# A helical minibinder against a Chitinophaga DUF4625 protein

We start with a minibinder of 75 residues, folded into three helices and set against a DUF4625 domain-containing protein from Chitinophaga. Every structure and binding outcome here is a prediction, with no affinity measurement behind it.

The target sequence: MKTRYFLPAIGLIAGLCFTACEKKDPFKDNKSEGYLTLKLDGQELTITKQLTGSLHDTASNAMLVVSGMTNDNQLVTVNILFPNKQLKPGTYALDLNGFNSLGWMKTLGSAESYAADDLTLGASSSIIIESVSEKAAKGTFSGVMIHDVDETKKKTITEGKFDVTVLKLY

The starting binder: RRAQRLFRMFQRMVPIPIFQAYQEGLTKEEIKEMIQELFPEFLEEMPRKDPPFSEEEIEEAEEMAEDFIDQLFSQ

Structure prediction before any mutation:
């Protein structure tokens, strides 16, 4: 019987990471310290799982991603691009670059997903960075997200805030 | 612009597997290869707009994903 190659899927990738994380995580000191909270259509969401802040260089810029999941696996993502790799406090609104964005998914890989980015008519966002470095980031955010498939559907983020440790990726 | 939207859906989900792979000690190149293989799997799992994305739109989104991945892991 010839080998049957598994059907790769997002769930399979997540399964591999889950298996590799089988209680041998040596970084109790490296667990995310901090928070990511928001209201989604008036309902408070608190990130309780996989809170992350990651920073990486692009060719000319640096990108900060703050993300995490609620207890029921809703995914929230905040993306900020720093021009010329300059990590500066300030306002990072939805703009011409298309990288300052907000996102929400009902579950990881779900068809029920919304974003505020430059491609979506009617979307808006306001992201304020209060402090940022290669070790930590703090800020607030709000915006109107549009469904990725059905542009007649929207969800609104209010009272978004984060204060997270950051891991610089190579 | 439909290709860009498809790419942006992929872009938003990638941080989780990248972060987990990095914490497991995968090298930068190993993570890059993993993410490169994830895009076709994403295409099979994600809903599509009506009408469906054309082959040209998918190929354009693949190029955007490749460029994004190269920039993410440049150095």

Helix 1 makes most of the contacts. Its Arg5, Arg8 and Arg12 face an acidic patch formed by the target's Asp117, Asp118, Asp148 and Glu151. Further along, its Phe19 and Tyr22 lie against the target's Leu167, while helices 2 and 3 touch down more sparsely. We compare each mutant with the parent, meaning the best design so far.

## Along helix 1

We begin with Gln20Asn, which is expected to be a stronger binder. The glutamine rests against the target's Cys17, whereas the asparagine meets Asn30 and hydrogen-bonds to Gln50. The shorter side chain probably puts its amide at a better distance for that polar partner. The binder's Ile16 also settles against Gln50, and this mutant becomes the parent.

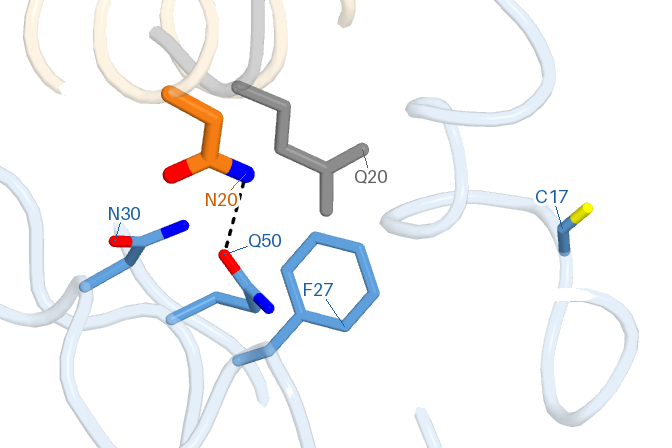
Gln20Asn beside the target's Cys17, Phe27, Asn30 and Gln50, with the old side chain gray, the new one orange and target residues blue. Here and below, any dashes link polar atoms that lie close in one sampled model; the description keeps to bonds found in a majority of the models.

Next come Arg5Thr, Arg12Lys and Tyr22Met, and together they are expected to weaken binding. In the parent, Arg5 forms salt bridges with the target's Asp117 and Asp148; threonine merely touches Asp148. Lys12 keeps the bridge to Asp148 but loses a backbone hydrogen bond with Thr77, and Met22 keeps the tyrosine's leucine partners. The binder also shifts. Removing a positive charge from an acidic patch is a plausible cause, but the swaps cannot be separated. We keep the parent.

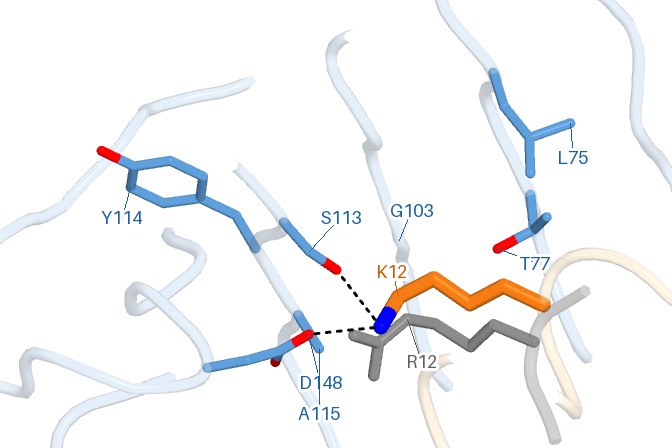
Arg12Lys, with the target's Thr77, Gly103 and Asp148 among its neighbors.

With Arg5Lys alone, we expect binding to stay about the same. Lysine still lies against the target's Leu119 and Asp148, but gives up the arginine's salt bridges and backbone hydrogen bonds. Meanwhile the binder's Arg12 picks up a bridge to Asp117, which may compensate. The swap is not kept.

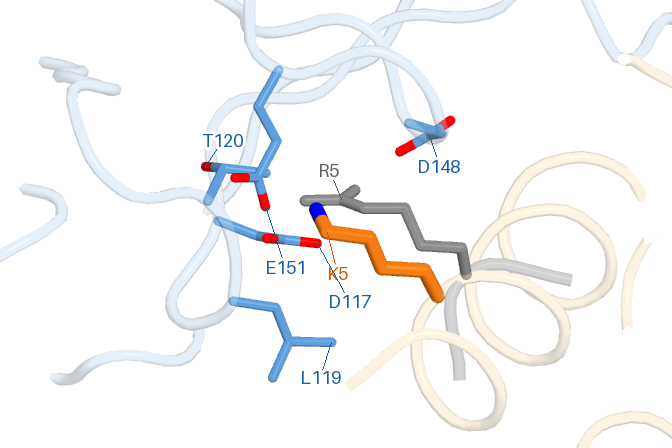
Arg5Lys near the target's Asp117, Leu119, Thr120, Asp148 and Glu151.

A mutant with Arg1Leu, Met13Gln and Phe42Tyr is expected to bind much like the parent. Leu1 loses the salt bridge to the target's Glu151 and the hydrogen bond to the Leu119 backbone. Gln13 keeps the methionine's contacts with Met105 and Leu108 and adds a hydrogen bond to the Gly109 backbone, while Tyr42 only grazes Gly109. Gains and losses may cancel, and the parent stays.

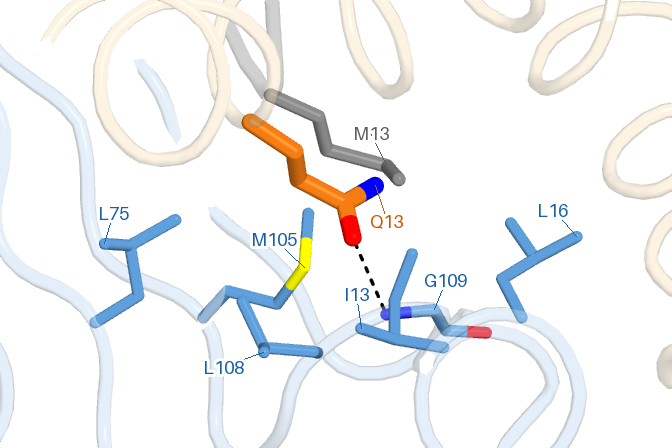
Met13Gln beside the target's Met105, Leu108 and Gly109.

## The target's C-terminal end and the acidic patch

Ile31Val, in helix 2, makes no real difference to predicted binding. Isoleucine leans on the target's Tyr170, and valine, one carbon smaller, hardly reaches it. That contact apparently contributes little, and we leave the swap behind.

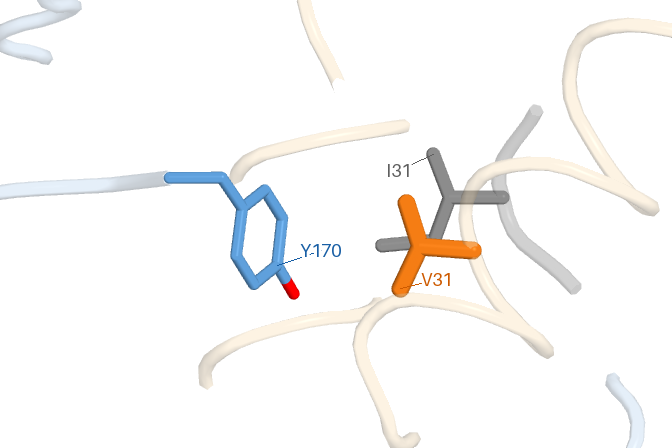
Ile31Val next to the target's Tyr170.

Arg8Glu is expected to be a weaker binder. The arginine pairs with the target's Asp117 and Asp118 and lies across Leu119. Glutamate instead brings a negative charge close to Asp117. The binder shifts, and its Gln4 and Arg5 lose their hold on Leu119. Trading attraction for repulsion is the likely explanation, so Arg8 stays.

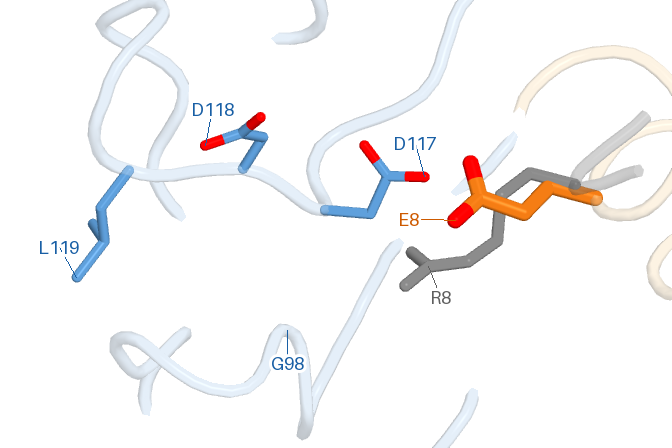
Arg8Glu facing the target's Asp117, Asp118 and Leu119.

For Tyr22Val, the expected binding is essentially unchanged. Valine meets the target's Leu167 and Leu169 just as tyrosine does, although the binder moves and its Met13 gains contact with Phe27. A smaller hydrophobic group seems sufficient for these leucines. The parent keeps its tyrosine.

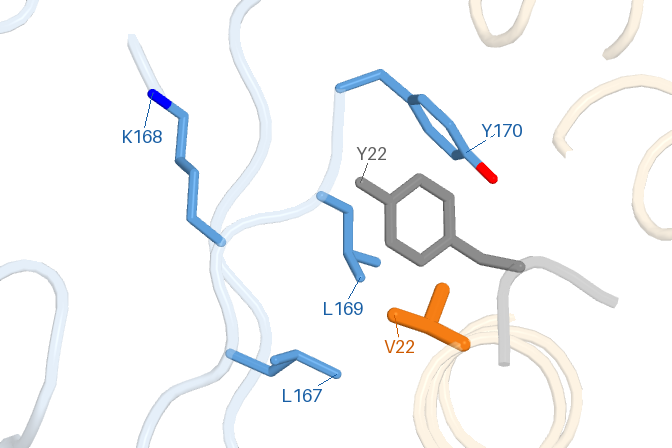
Tyr22Val alongside the target's stretch from Leu167 to Tyr170.

## The faces of helices 1 and 2

Now we combine Arg5Lys, Pro15Ala, Phe19His and Gln23Lys, and the mutant is expected to be a stronger binder. Lys5 bridges to the target's Asp148 and hydrogen-bonds to Thr120. His19 retains the phenylalanine's contacts with Thr52 and Leu167 and adds a hydrogen bond to Ser54, a good use of a polar ring on a partly polar surface. Ala15 and Lys23 loosen their predecessors' contacts with Val65 and Leu167, respectively, and the whole binder resettles.

Alanine can supply the backbone hydrogen bond that proline denies a helix, which may also help. Arg5Lys was neutral alone, so the gain probably involves the other swaps, though we cannot say which. All four go into the new parent.

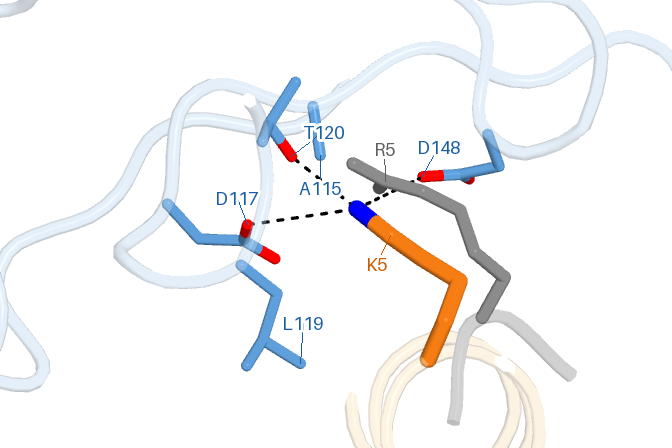
Arg5Lys in the combined mutant, near the target's Asp117, Leu119, Thr120 and Asp148.

We expect a weaker binder from Lys5Met, Met9Asn, Ile18Arg and Glu44Tyr together. Met5 still touches the target's Asp148 but can form neither the salt bridge nor the hydrogen bond to Thr120. Asn9 leaves Asp148 for Met105 and a hydrogen bond to Ser113. Arg18, where isoleucine only skimmed Leu169, reaches His56, Leu169 and the Tyr170 backbone. Position 44 has no lasting contact either way.

As the binder shifts, its Arg12 also loses the bridge to Asp148. The new contacts may not repay the lost charge pairing, and none of these swaps is kept.

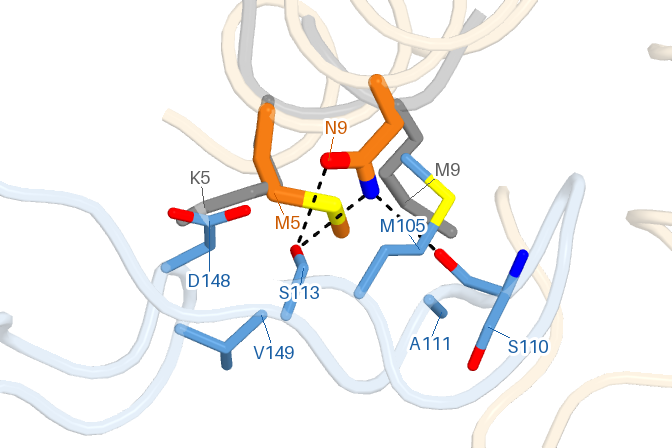
Lys5Met and Met9Asn near the target's Met105, Ser113 and Asp148, with the old binder laid onto the new pose.

The mutant carrying Ile16Met, Ala21Arg, Glu41Asp and Lys49Pro is expected to bind more weakly. Met16 keeps the target's Gln50 and Met69 but trades Ser67 for Phe27. Arg21 gains a hydrogen bond to the backbone of Pro26, which alanine only brushes. The shorter Asp41 loses Phe6 and Leu12, and Pro49 keeps Val149 but loses Ala111. With mixed changes and a shifted binder, the contacts single out no cause. The parent stands.

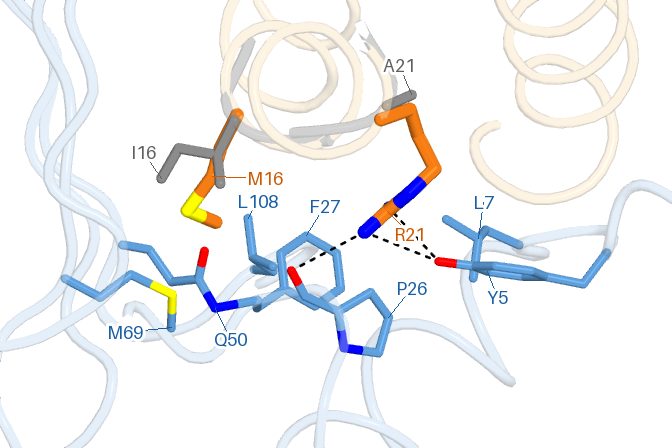
Ile16Met and Ala21Arg among target residues including Pro26, Phe27, Gln50 and Met69.

Asn20Gln, Glu30Phe, Glu41Lys and Lys49Tyr give what is expected to be a far weaker binder. No reliable placement emerges, so we can only ask what the parent has to lose. Its Asn20 hydrogen-bonds to the target's Gln50 and Pro26 backbone, and its Glu30 pairs with Lys24. Its Glu41 rests on Phe6 and Leu12, and its Lys49 on Ala111 and Val149. Undoing the earlier Gln20Asn gain and removing a salt bridge could both contribute. We discard the set.

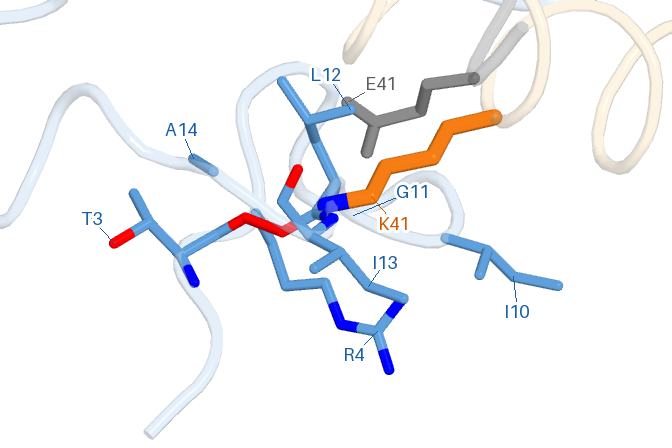
Glu41Lys near the target's Arg4, Leu12 and Ile13, with the mutant laid onto the parent's pose.

Pro17Val is expected to be a weaker binder than the parent. Both side chains touch the target's Phe27. Elsewhere the binder gains some packing, while its Tyr22 loses a hydrogen bond to the Tyr170 backbone. These contacts don't clearly explain the result; perhaps proline shapes helix 1 in a way that suits this surface. Pro17 stays.

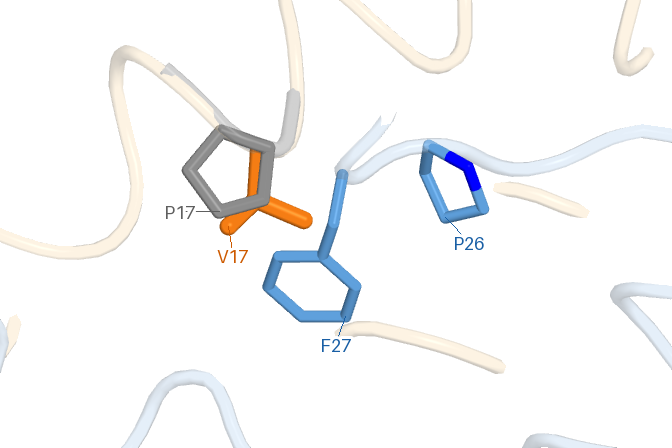
Pro17Val beside the target's Pro26 and Phe27.

With Arg8Tyr, Ala21Gln and Lys23Arg, we expect a much weaker binder, and the model cannot place it with confidence. In the parent, Ala21 and Lys23 touch the target only lightly, whereas Arg8 bridges to Asp118 and covers Leu119. Tyrosine cannot make that bridge. Given the Arg8Glu result, position 8 is the natural suspect, although it is not isolated here. The parent is unchanged.

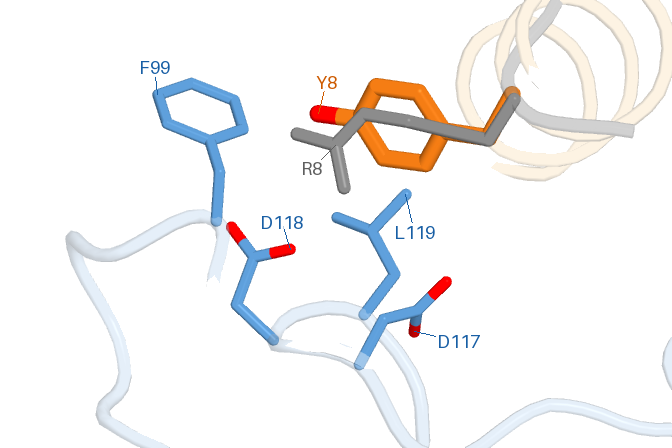
Arg8Tyr by the target's Asp117, Asp118 and Leu119, with the mutant laid onto the parent's pose.

## Helix 3 and the loop after helix 1

Gln11Glu, Gln71Phe and Leu72Met together are expected to make a stronger binder. Position 11 has no stable target contact before or after, and the parent's Gln71 has none either. Phe71, however, spreads across the target's Asp57, Thr58 and Ala59, while position 72 moves from His56 to Tyr170. The binder adjusts, and its Lys5 exchanges Asp148 for Glu151 as a salt-bridge partner. Burying a broad ring against that target loop may give helix 3 a firmer footing, though the credit belongs to the set. This becomes the parent.

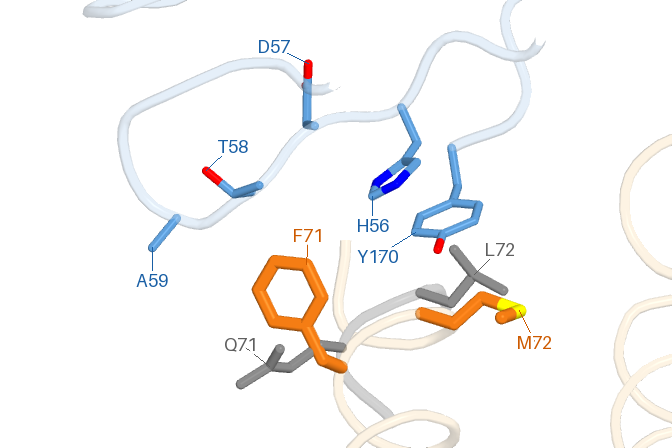
Gln71Phe and Leu72Met beside the target's His56, Asp57, Thr58, Ala59 and Tyr170.

Leu26Met leaves the expected binding about where it is. This loop leucine scarcely meets the target's Ile13, and methionine lies against Lys24 instead. One peripheral contact seems about as useful as the other, so we keep the leucine.

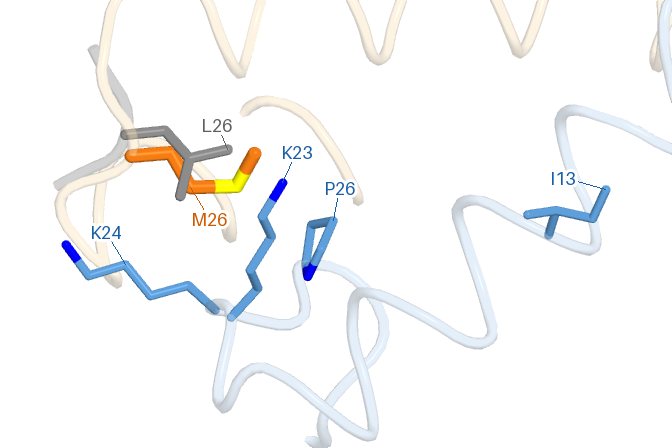
Leu26Met near the target's Ile13, Lys23, Lys24 and Pro26.

## What the target wants

The best design carries Arg5Lys, Gln11Glu, Pro15Ala, Phe19His, Gln20Asn, Gln23Lys, Gln71Phe and Leu72Met. It is expected to be a far stronger binder than the starting design, and its interface is modelled with confidence.

Its sequence: RRAQKLFRMFERMVAIPIHNAYKEGLTKEEIKEMIQELFPEFLEEMPRKDPPFSEEEIEEAEEMAEDFIDFMFSQ

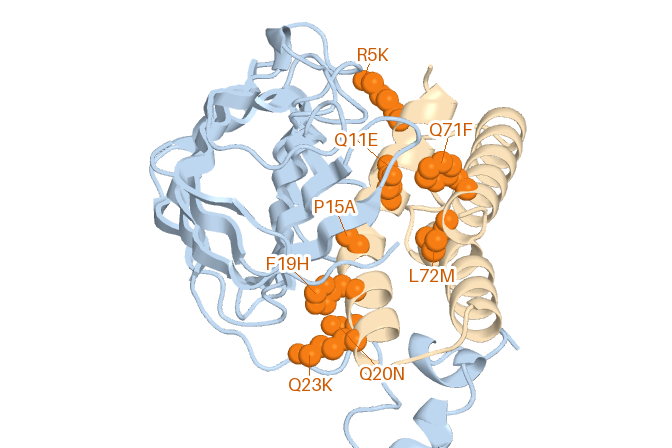
The whole final complex, with the target pale blue, the binder pale orange and side chains that differ from the start as orange spheres.

The predictions favor positive side chains on helix 1 facing the target's acidic patch. The binder's Arg8 has the clearest support, pairing with Asp117 and Asp118. Arg12 pairs with Asp148, and position 5 accepts either lysine or arginine.

Further along that helix, they favor proline at 17 against the target's Phe27, and the short amide of Asn20, hydrogen-bonded to Asn30, Gln50 and the Pro26 backbone. The binder's Ile16 packing near Met69, His19 bonding to Ser54, and hydrophobic Phe71 and Met72 on helix 3 also belong to the favored design, although those positions change only in combinations. There is latitude at binder positions 22, 26 and 31, where the hydrophobic replacements tried alone make little difference.

The predictions argue against a negative charge at position 8 and valine at 17. More tentatively, they discourage uncharged residues at 5 or 8 and lengthening Asn20 back to glutamine.